Researcher: The target is a cytoplasmic protein from Bacillota, with this sequence: MMEYIKAHKYSSNHRNQLLRDKKCGCFYCLKIFSPKEIVDWVEDIGGTGICPYCGTDSIISESSGYQITKEFLIEMKNYWFNKNNNE

The starting antibody Fv is: VH: QVQLVESGPEMRKPGESLKISCKTSGYTFTFFEIAWVRQLPGKGLQWMGIIDPEDGDTRYHPSVQGHVTMSTDSSLTTAYLQWSSLKASDTGIYYCARVILSSSGELKITSWGQGTLVTVSS VL: DIQLTQSPDSLAVSLGERATINCKSSQSLLEPDLEVNLLAWYQHKSGQPPKLLFFWASQRASGVSDRFSGSGSGTDFTLTIDNLQAEDVALYYCQHSDSKPINFGQGTKLEIK

Backbone model:
Amino acid sequence: MMEYIKAHKYSSNHRNQLLRDKKCGCFYCLKIFSPKEIVDWVEDIGGTGICPYCGTDSIISESSGYQITKEFLIEMKNYWFNKNNNE
Amino acid sequence: QVQLVESGPEMRKPGESLKISCKTSGYTFTFFEIAWVRQLPGKGLQWMGIIDPEDGDTRYHPSVQGHVTMSTDSSLTTAYLQWSSLKASDTGIYYCARVILSSSGELKITSWGQGTLVTVSS
Amino acid sequence: DIQLTQSPDSLAVSLGERATINCKSSQSLLEPDLEVNLLAWYQHKSGQPPKLLFFWASQRASGVSDRFSGSGSGTDFTLTIDNLQAEDVALYYCQHSDSKPINFGQGTKLEIK
């Protein structure tokens, strides 16, 4: 399974991780930012951050173990958001 | 805090026009779509349609296509649901809802308005 | 479009007992990459907006009592309410959406027997 597929599980129920991390990124709008900027949440039990720049639930952070780079976020975007549109 | 506040109850006769509103606050209006969901007497919840405030892209449920119009005003952070000619069968409760596009492919409802009662009778 | 059919249409259950509501979809709701079922449950009490109970079939929403549970996969799903309380009297809906229309089941009315 490709790393950008496996990484998706770290984009939900992650309030505790986001509270501890210094860097996160959105794989819809490709912004990289501090988790402290997150002010809106899907109210599941674990808390899912909503991107403050685009409004999607597409944030991954350092605690995922993946590098938070624009290149990696682009791979995630292409797989998770563009797979139906590109076909 | 995210809020969706709908306009108050409406009484109308068949054939009259009506525009109800859903005023939003506490978030960036153009980042989220607005869905309308109704409950007709003795029926369950029915999705009516969804509108993207950024570009006005709108999708209607076939049962209301051509009968209602959805619109937004970004300067007022308000969504609207409008009839040019009401029918008695339009009597019901109308909810607006804030929707996000999820990376799971879902449209997730994150917030609801309180509902607008629309009564259409002779 | 995906159709959701609930059963029963109405249900009367004694206080303290178990209520069971079923939802069947016309197509599988399993998302294969995430291995989750894209089904939500809502509670709708008169005079209030709908309240989310579960998403992904079994993941509890914030503030939902542990007397409620969601289960099932593929096309068959169940909402279970244990130790039924008077405040549980409501309409219950299953709901599914993808990047397409939002679909609700026809609803199940739960009453105290």

Modeller: Every structure and binding outcome here is a computed prediction, and none is measured.

Researcher: With each chain numbered sequentially, H: and L: marking the heavy and light chains and target residues unprefixed, the first step is F to Y at position H:32 with L to P at H:101. Is it expected to keep, gain or lose binding?

Modeller: It is likely to lose a great deal. H:F32 lies against I50 and G55, and H:L101 against F81, but the variant cannot be placed reliably on the target. Proline may distort CDR-H3, though either substitution could be responsible. The starting design stays.

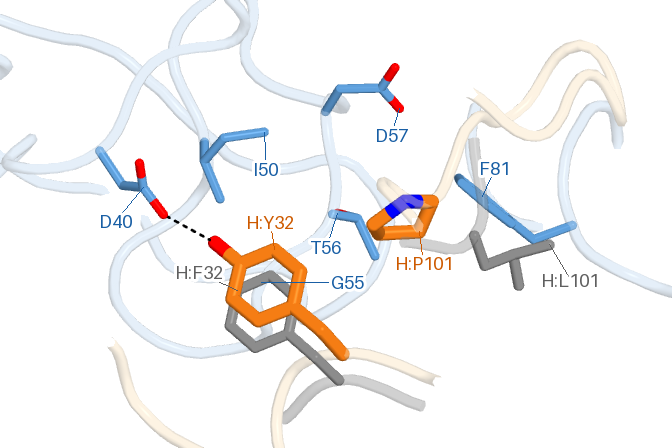
F to Y at H:32 and L to P at H:101 near I50, G55 and F81, with old side chains gray, new ones orange and target residues blue. Here and below, any dashes link polar atoms that lie close in one sampled model; the text goes by what most predictions agree on, which may be fewer bonds.

Researcher: Should F to I at H:31 with S to R at H:103 bind worse than the best design so far?

Modeller: Yes, it is predicted to bind worse, with no dependable pose, and is dropped. H:F31 rests on Y53 and C54. H:S103 hydrogen-bonds to H8 and, through its backbone, to D57, while fitting against F27 and F81. Arginine may be too bulky there.

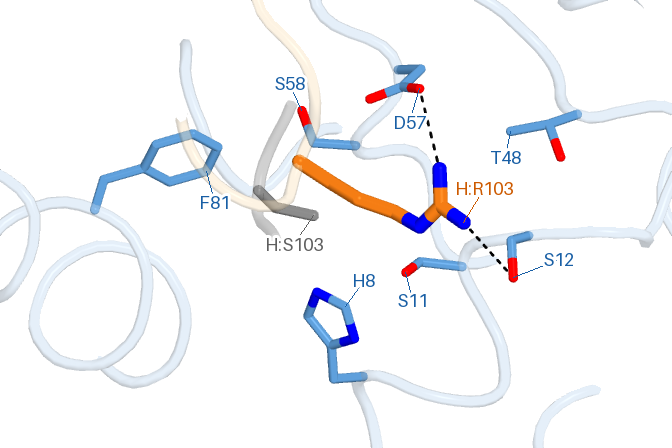
S to R at H:103, with target H8, D57 and F81.

Researcher: What does D to E at L:33 with W to F at L:56 do to binding?

Modeller: It weakens predicted binding, so neither is kept. The longer glutamate retains the hydrogen bond to Y79 and salt bridge to K83 but loses the packing against W80. Neither residue at L:56 has a steady contact. Elsewhere, L:R60 gains a backbone hydrogen bond with I45 and H:L101 leaves F81. A poorer fit beside W80 is one possible cause.

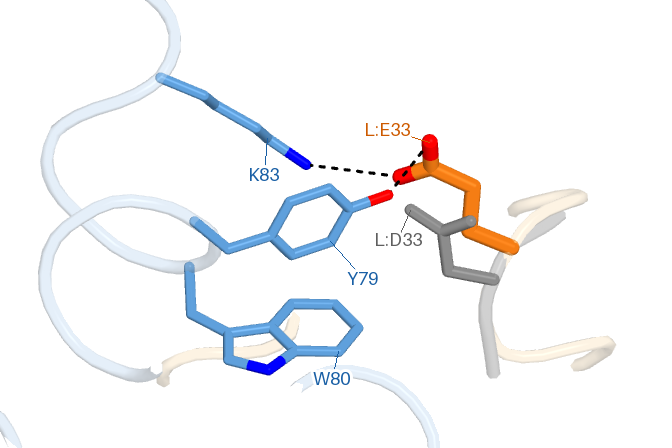
D to E at L:33, with target Y79, W80 and K83.

Researcher: What happens when the binder carries S to L at H:103 and R to Y at L:60?

Modeller: Binding probably deteriorates sharply, and the pair is discarded. No clear binding arrangement emerges. Leucine lacks the hydroxyl that H:S103 offers H8 and needs more room, while tyrosine replaces an arginine lying against I45. Their effects cannot be separated.

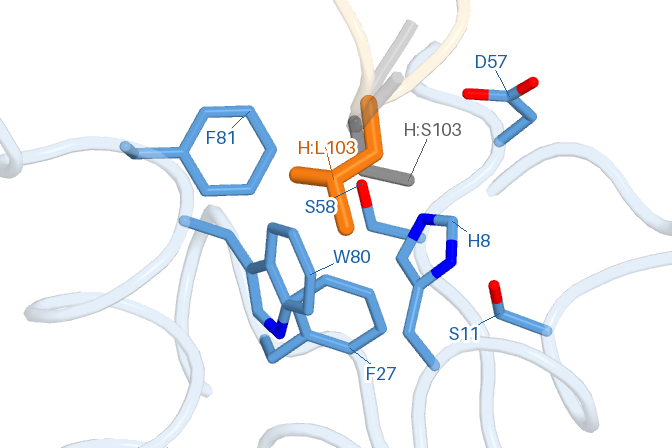
S to L at H:103, with target H8, F27, D57 and F81.

Researcher: True or false: F to L at H:31 with S to N at H:102 would cost some binding.

Modeller: True, the predicted loss is large, and the starting design stands. The aromatic ring against Y53 and C54 goes, as does the serine hydroxyl bonded to D57. Both could matter, but the variant's pose is too uncertain to say what replaces them.

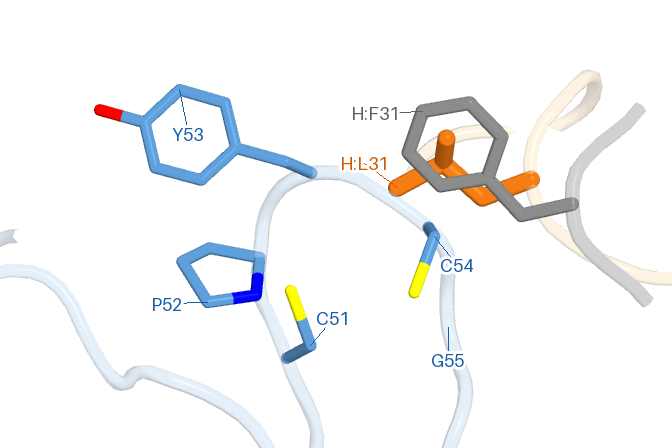
F to L at H:31, with target P52, Y53 and C54.

Researcher: Would N to H at L:37 improve on the best design so far?

Modeller: No, it is predicted to be a lateral change and is not adopted. Neither side chain at this CDR-L1 position steadily touches the target. H:L101 loses its contact with F81, which suggests that contact contributes little.

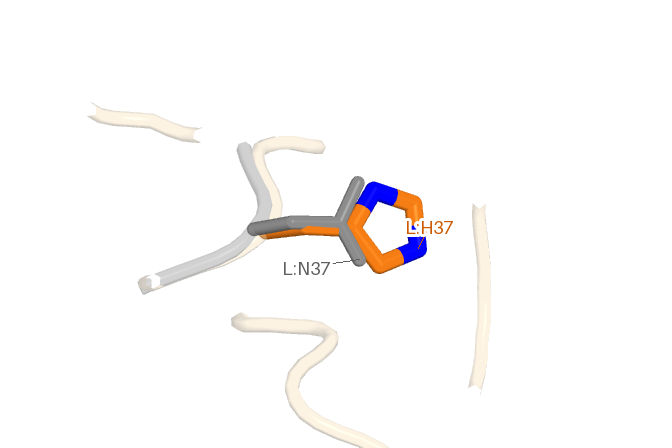
N to H at L:37, with no target residue close enough to draw.

Researcher: Is F to Y at H:32 with D to L at L:33 expected to keep, gain or lose binding?

Modeller: It is likely to lose heavily, so it is set aside. No trustworthy pose remains. Leucine cannot reproduce the bonds from L:D33 to Y79 and K83, and tyrosine adds a hydroxyl to the ring beside I50 and G55. Either might do the damage.

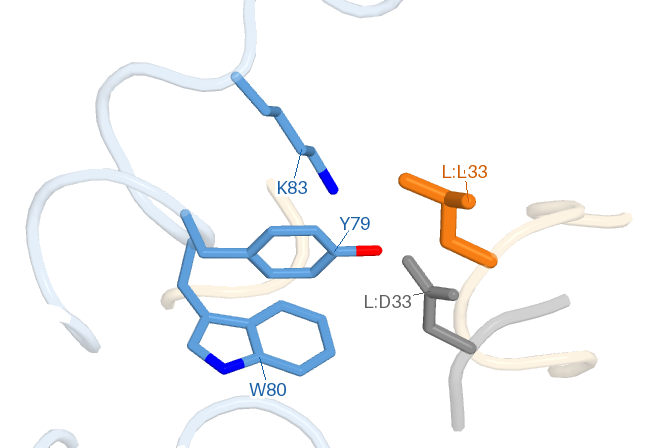
D to L at L:33, with target Y79, W80 and K83.

Researcher: Should K to S at H:108 bind worse than the best design so far?

Modeller: Yes, far worse by prediction, so lysine stays. H:K108 in CDR-H3 forms a salt bridge with D57, which short, neutral serine cannot make, and the variant has no settled placement. As this substitution comes alone, it suggests that positive charge near D57 matters.

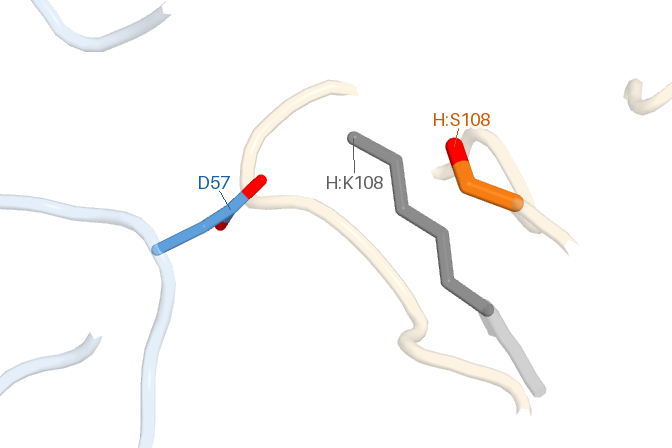
K to S at H:108, with target D57.

Researcher: What does A to P at L:61 with I to V at L:102 do to binding?

Modeller: It strengthens predicted binding, and both are carried forward. L:A61 only grazes E43, whereas proline sits against D44. L:F55 and L:Q59 gain packing on I45 as L:R60 loses it, and the backbone hydrogen bond of L:S62 moves from E43 to D44. Proline may hold CDR-L2 in a shape suited to this target loop. Position L:102 has no steady contact before or after, but an indirect contribution is possible.

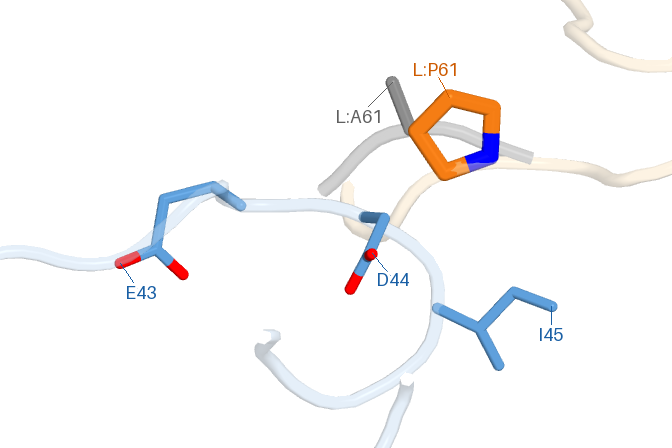
A to P at L:61, with target E43, D44 and I45.

Researcher: What happens to binding with L to W at H:101 and S to T at H:103?

Modeller: It probably deteriorates severely, and neither is retained. H:L101 now only brushes D57, while H:S103 still engages H8, F27, D57 and F81. Tryptophan's bulk or threonine's extra methyl could crowd this region, though there is no reliable pose to confirm it.

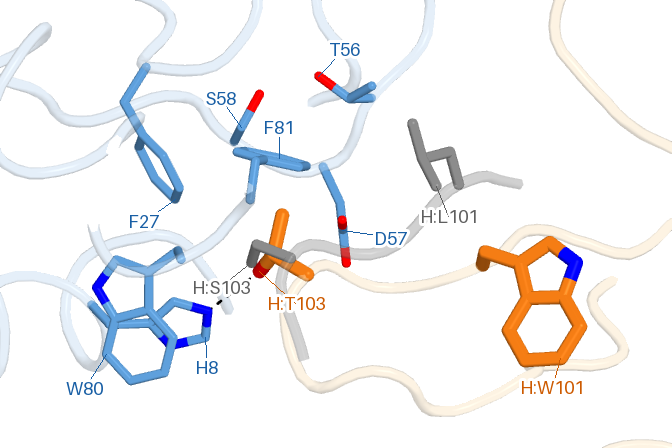
S to T at H:103 and L to W at H:101, with target H8, F27, D57 and F81.

Researcher: True or false: E to R at H:33 would cost some binding.

Modeller: False, it is predicted to gain binding, and it joins the best design so far. Neither glutamate nor arginine at this CDR-H1 position holds a steady contact, although L:D33 newly packs against I5. The contacts do not really explain the gain. Reversing the charge might suit a site containing acidic D40, D44 and D57.

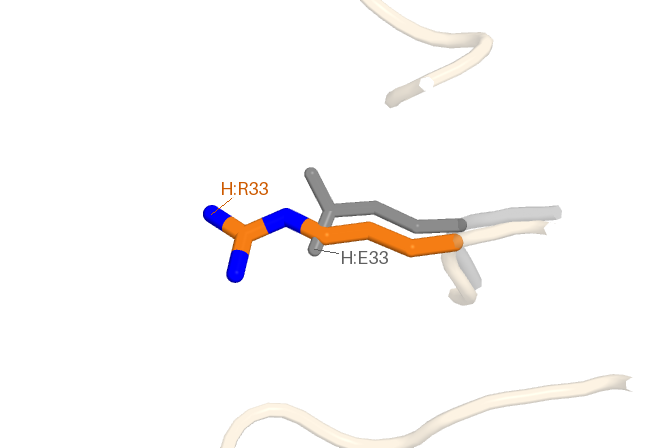
E to R at H:33, with no target residue close enough to draw.

Researcher: Would switching to K to D at H:108 with Q to R at L:59 improve the binder?

Modeller: No, it is a major predicted setback and goes no further. The variant finds no convincing pose. Aspartate puts negative charge where lysine pairs with D57, so repulsion is plausible and agrees with the serine result. Replacing L:Q59, which rests on I45, may also contribute.

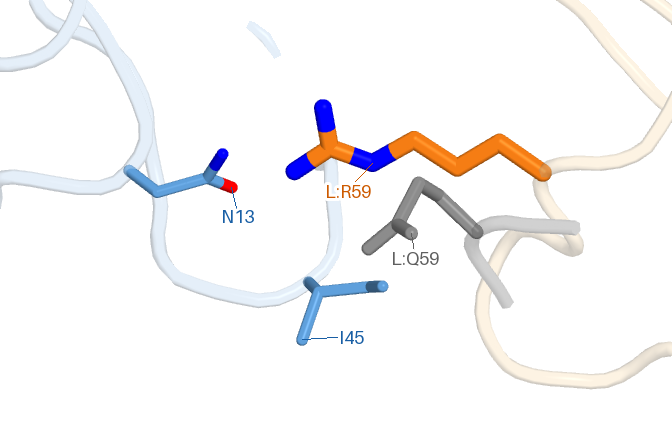
Q to R at L:59, with target N13 and I45.

Researcher: Is T to D at H:110 expected to keep, gain or lose binding?

Modeller: It is likely to lose binding, so the best design so far is unchanged. Threonine skims V42, whereas aspartate packs against it and hydrogen-bonds to the E43 backbone. H:T28 gains hydrogen bonds to D40, and H:F31 trades Y53 for P52. However, H:R98 loses its salt bridge to D40 and H:F32 leaves G55. Here the losses may outweigh the gains.

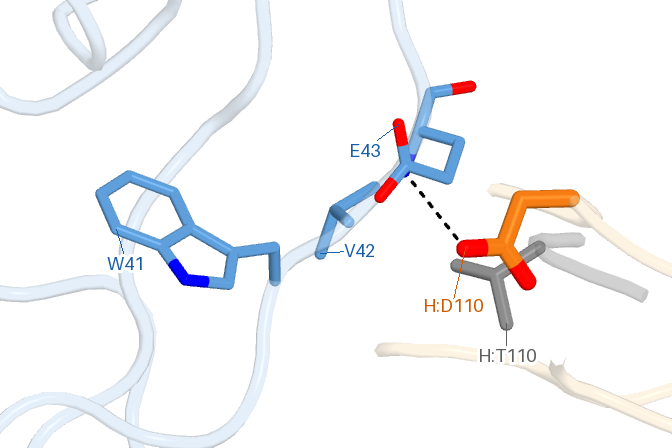
T to D at H:110, with target W41, V42 and E43 and the old binder laid onto the new pose.

Researcher: Should F to Y at H:32 with S to F at H:102 bind worse than the best design so far?

Modeller: Yes, it is expected to be much worse and is rejected. Its placement is unresolved. Phenylalanine cannot donate the hydrogen bond that H:S102 gives D57, and tyrosine may disturb the fit against I50 and G55.

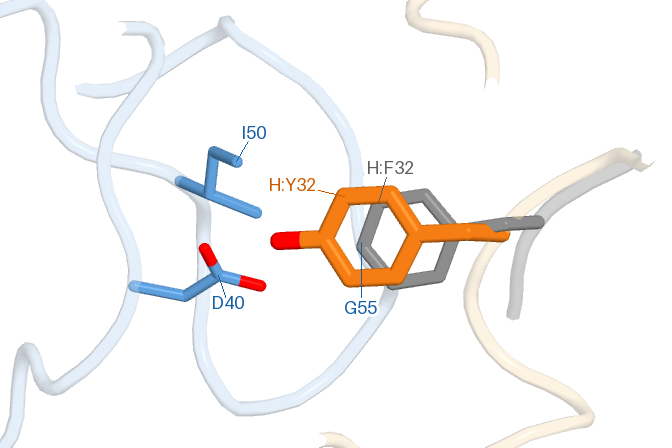
F to Y at H:32, with target D40, I50 and G55 and the variant laid onto the earlier design's pose.

Researcher: What does F to Y at H:32 with S to L at H:104 do to binding?

Modeller: It greatly weakens modelled binding, so neither is taken up. Tyrosine keeps I50 and G55 and adds a hydrogen bond to D40. Leucine packs against H8 and W80, where serine hardly reaches H8. Yet H:S102 loses its bond to D57, L:F55 leaves I45, and H:F31 exchanges G55 for P52. The larger side chains may gain local contacts at the expense of the wider fit.

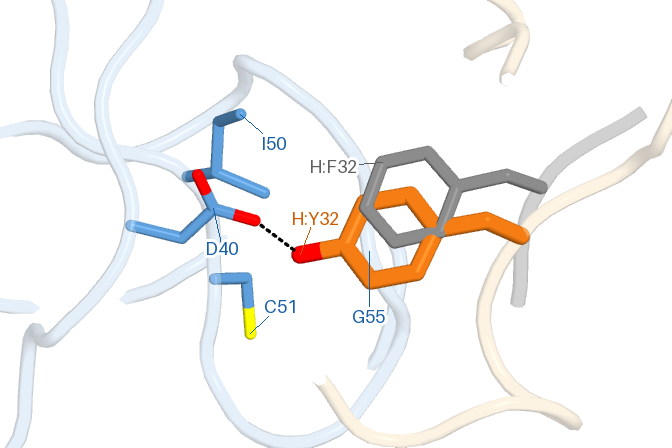
F to Y at H:32, with target D40, I50, C51 and G55.

Researcher: What happens when the binder carries R to V at L:60?

Modeller: Binding probably deteriorates, so arginine remains. It makes only glancing contact with I45, as valine does with D44 and I45. Elsewhere, L:D33 loses its packing against I5. These small differences offer no clear explanation.

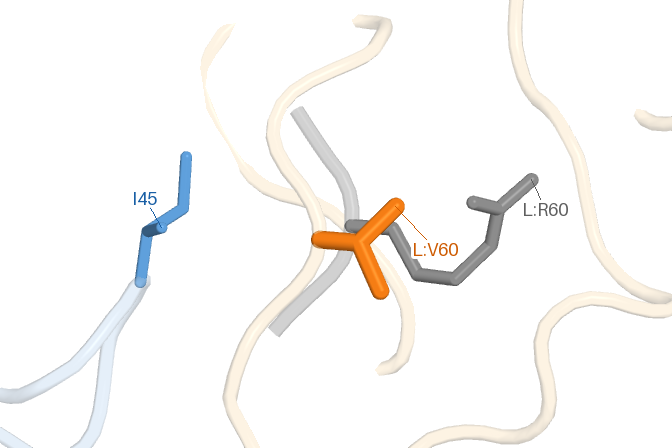
R to V at L:60, with target I45.

Researcher: True or false: F to T at H:32 with D to N at L:33 would cost some binding.

Modeller: True, predicted binding falls, and both are left out. Threonine merely brushes G55, where phenylalanine covers I50 and G55. Asparagine preserves the contacts with Y79 and W80 but loses I5 and, being neutral, the salt bridge to K83. Lost packing and lost charge could both contribute.

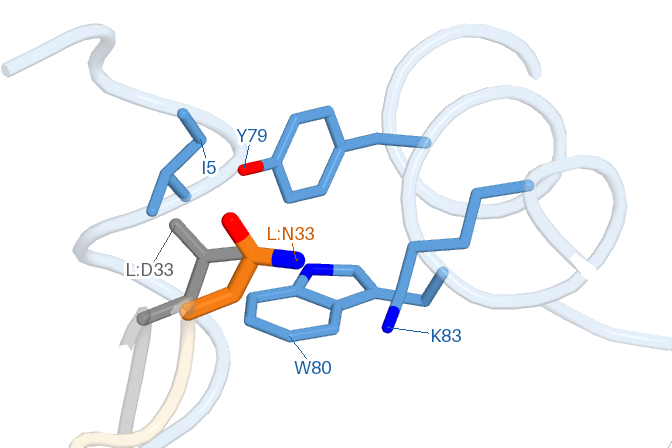
D to N at L:33, with target I5, Y79, W80 and K83.

Researcher: Would L to K at H:101 with T to D at H:110 improve on the best design so far?

Modeller: Yes, it is a predicted improvement, and both are kept. H:L101 has no steady contact by now, but lysine packs against T56 and makes a backbone-to-backbone hydrogen bond with D57. H:D110 again settles against V42, H:T28 bonds to D40 and H:F31 gains P52. The H:R98 salt bridge to D40 goes, along with the packing of H:F32 on G55 and H:I100 on I50. Since H:D110 alone fares worse, lysine makes the difference in this background, perhaps by securing CDR-H3 beside D57. Its effect without the aspartate is unknown.

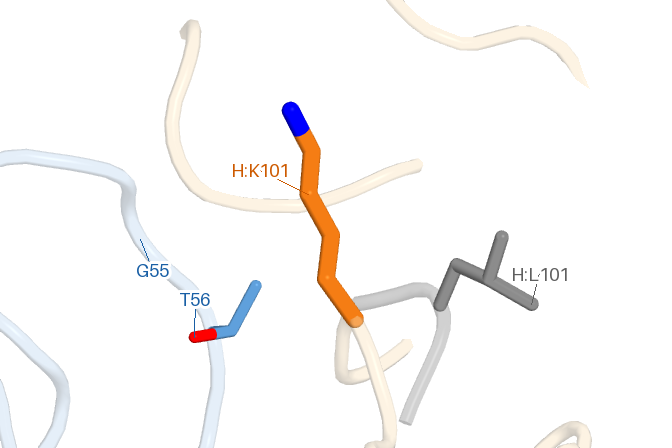
L to K at H:101, with target G55 and T56.

Researcher: Which design is best overall?

Modeller: The one carrying H:R33, H:K101, H:D110, L:P61 and L:V102. It is predicted to bind far better than the start, with a confidently modelled interface. Its sequence is: VH: QVQLVESGPEMRKPGESLKISCKTSGYTFTFFRIAWVRQLPGKGLQWMGIIDPEDGDTRYHPSVQGHVTMSTDSSLTTAYLQWSSLKASDTGIYYCARVIKSSSGELKIDSWGQGTLVTVSS VL: DIQLTQSPDSLAVSLGERATINCKSSQSLLEPDLEVNLLAWYQHKSGQPPKLLFFWASQRPSGVSDRFSGSGSGTDFTLTIDNLQAEDVALYYCQHSDSKPVNFGQGTKLEIK

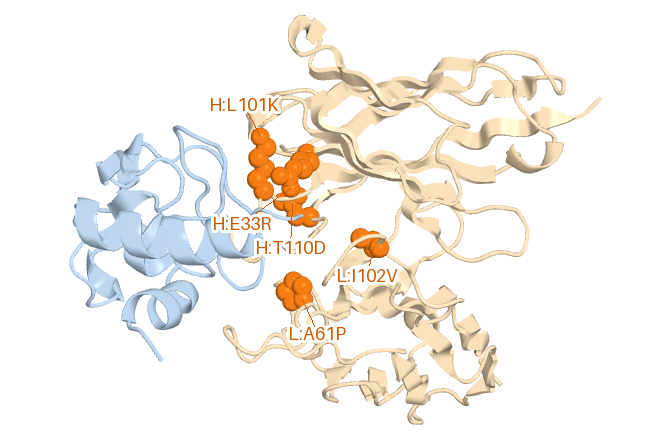
The whole final complex, with the target pale blue, the binder pale orange and side chains that differ from the start as orange spheres.

Researcher: What does this target want from a binder?

Modeller: The predictions favor a CDR-H3 that hydrogen-bonds to D57, with a small serine at H:103 that also fits H8, F27 and F81. They favor lysine at H:101 beside T56, and aspartate at H:110 on V42 helps only in that company among the variants tried. Lysine at H:108 is worth keeping because replacing it alone is so costly, although its salt bridge is not among the final design's steady contacts.

In CDR-H1, they favor phenylalanines at H:31, against P52 through G55, and H:32, against D40 and I50, with arginine over glutamate at H:33. In CDR-L1, acidic L:E31 pairs with K83, short L:D33 fits I5, Y79 and W80, and hydrophobic L:L34 covers H8 and W80. In and beside CDR-L2, the favored arrangement has proline at L:61, L:F55 and L:Q59 against I45, and L:S62 bonded to the D44 backbone.

The predictions argue against serine or aspartate at H:108 and valine at L:60. They also disfavor larger residues at H:102 through H:104, proline or tryptophan at H:101, and the replacements tried at H:31, H:32 and L:33, though all that evidence comes from paired substitutions. They favor a new contact only when the rest of the interface still fits well.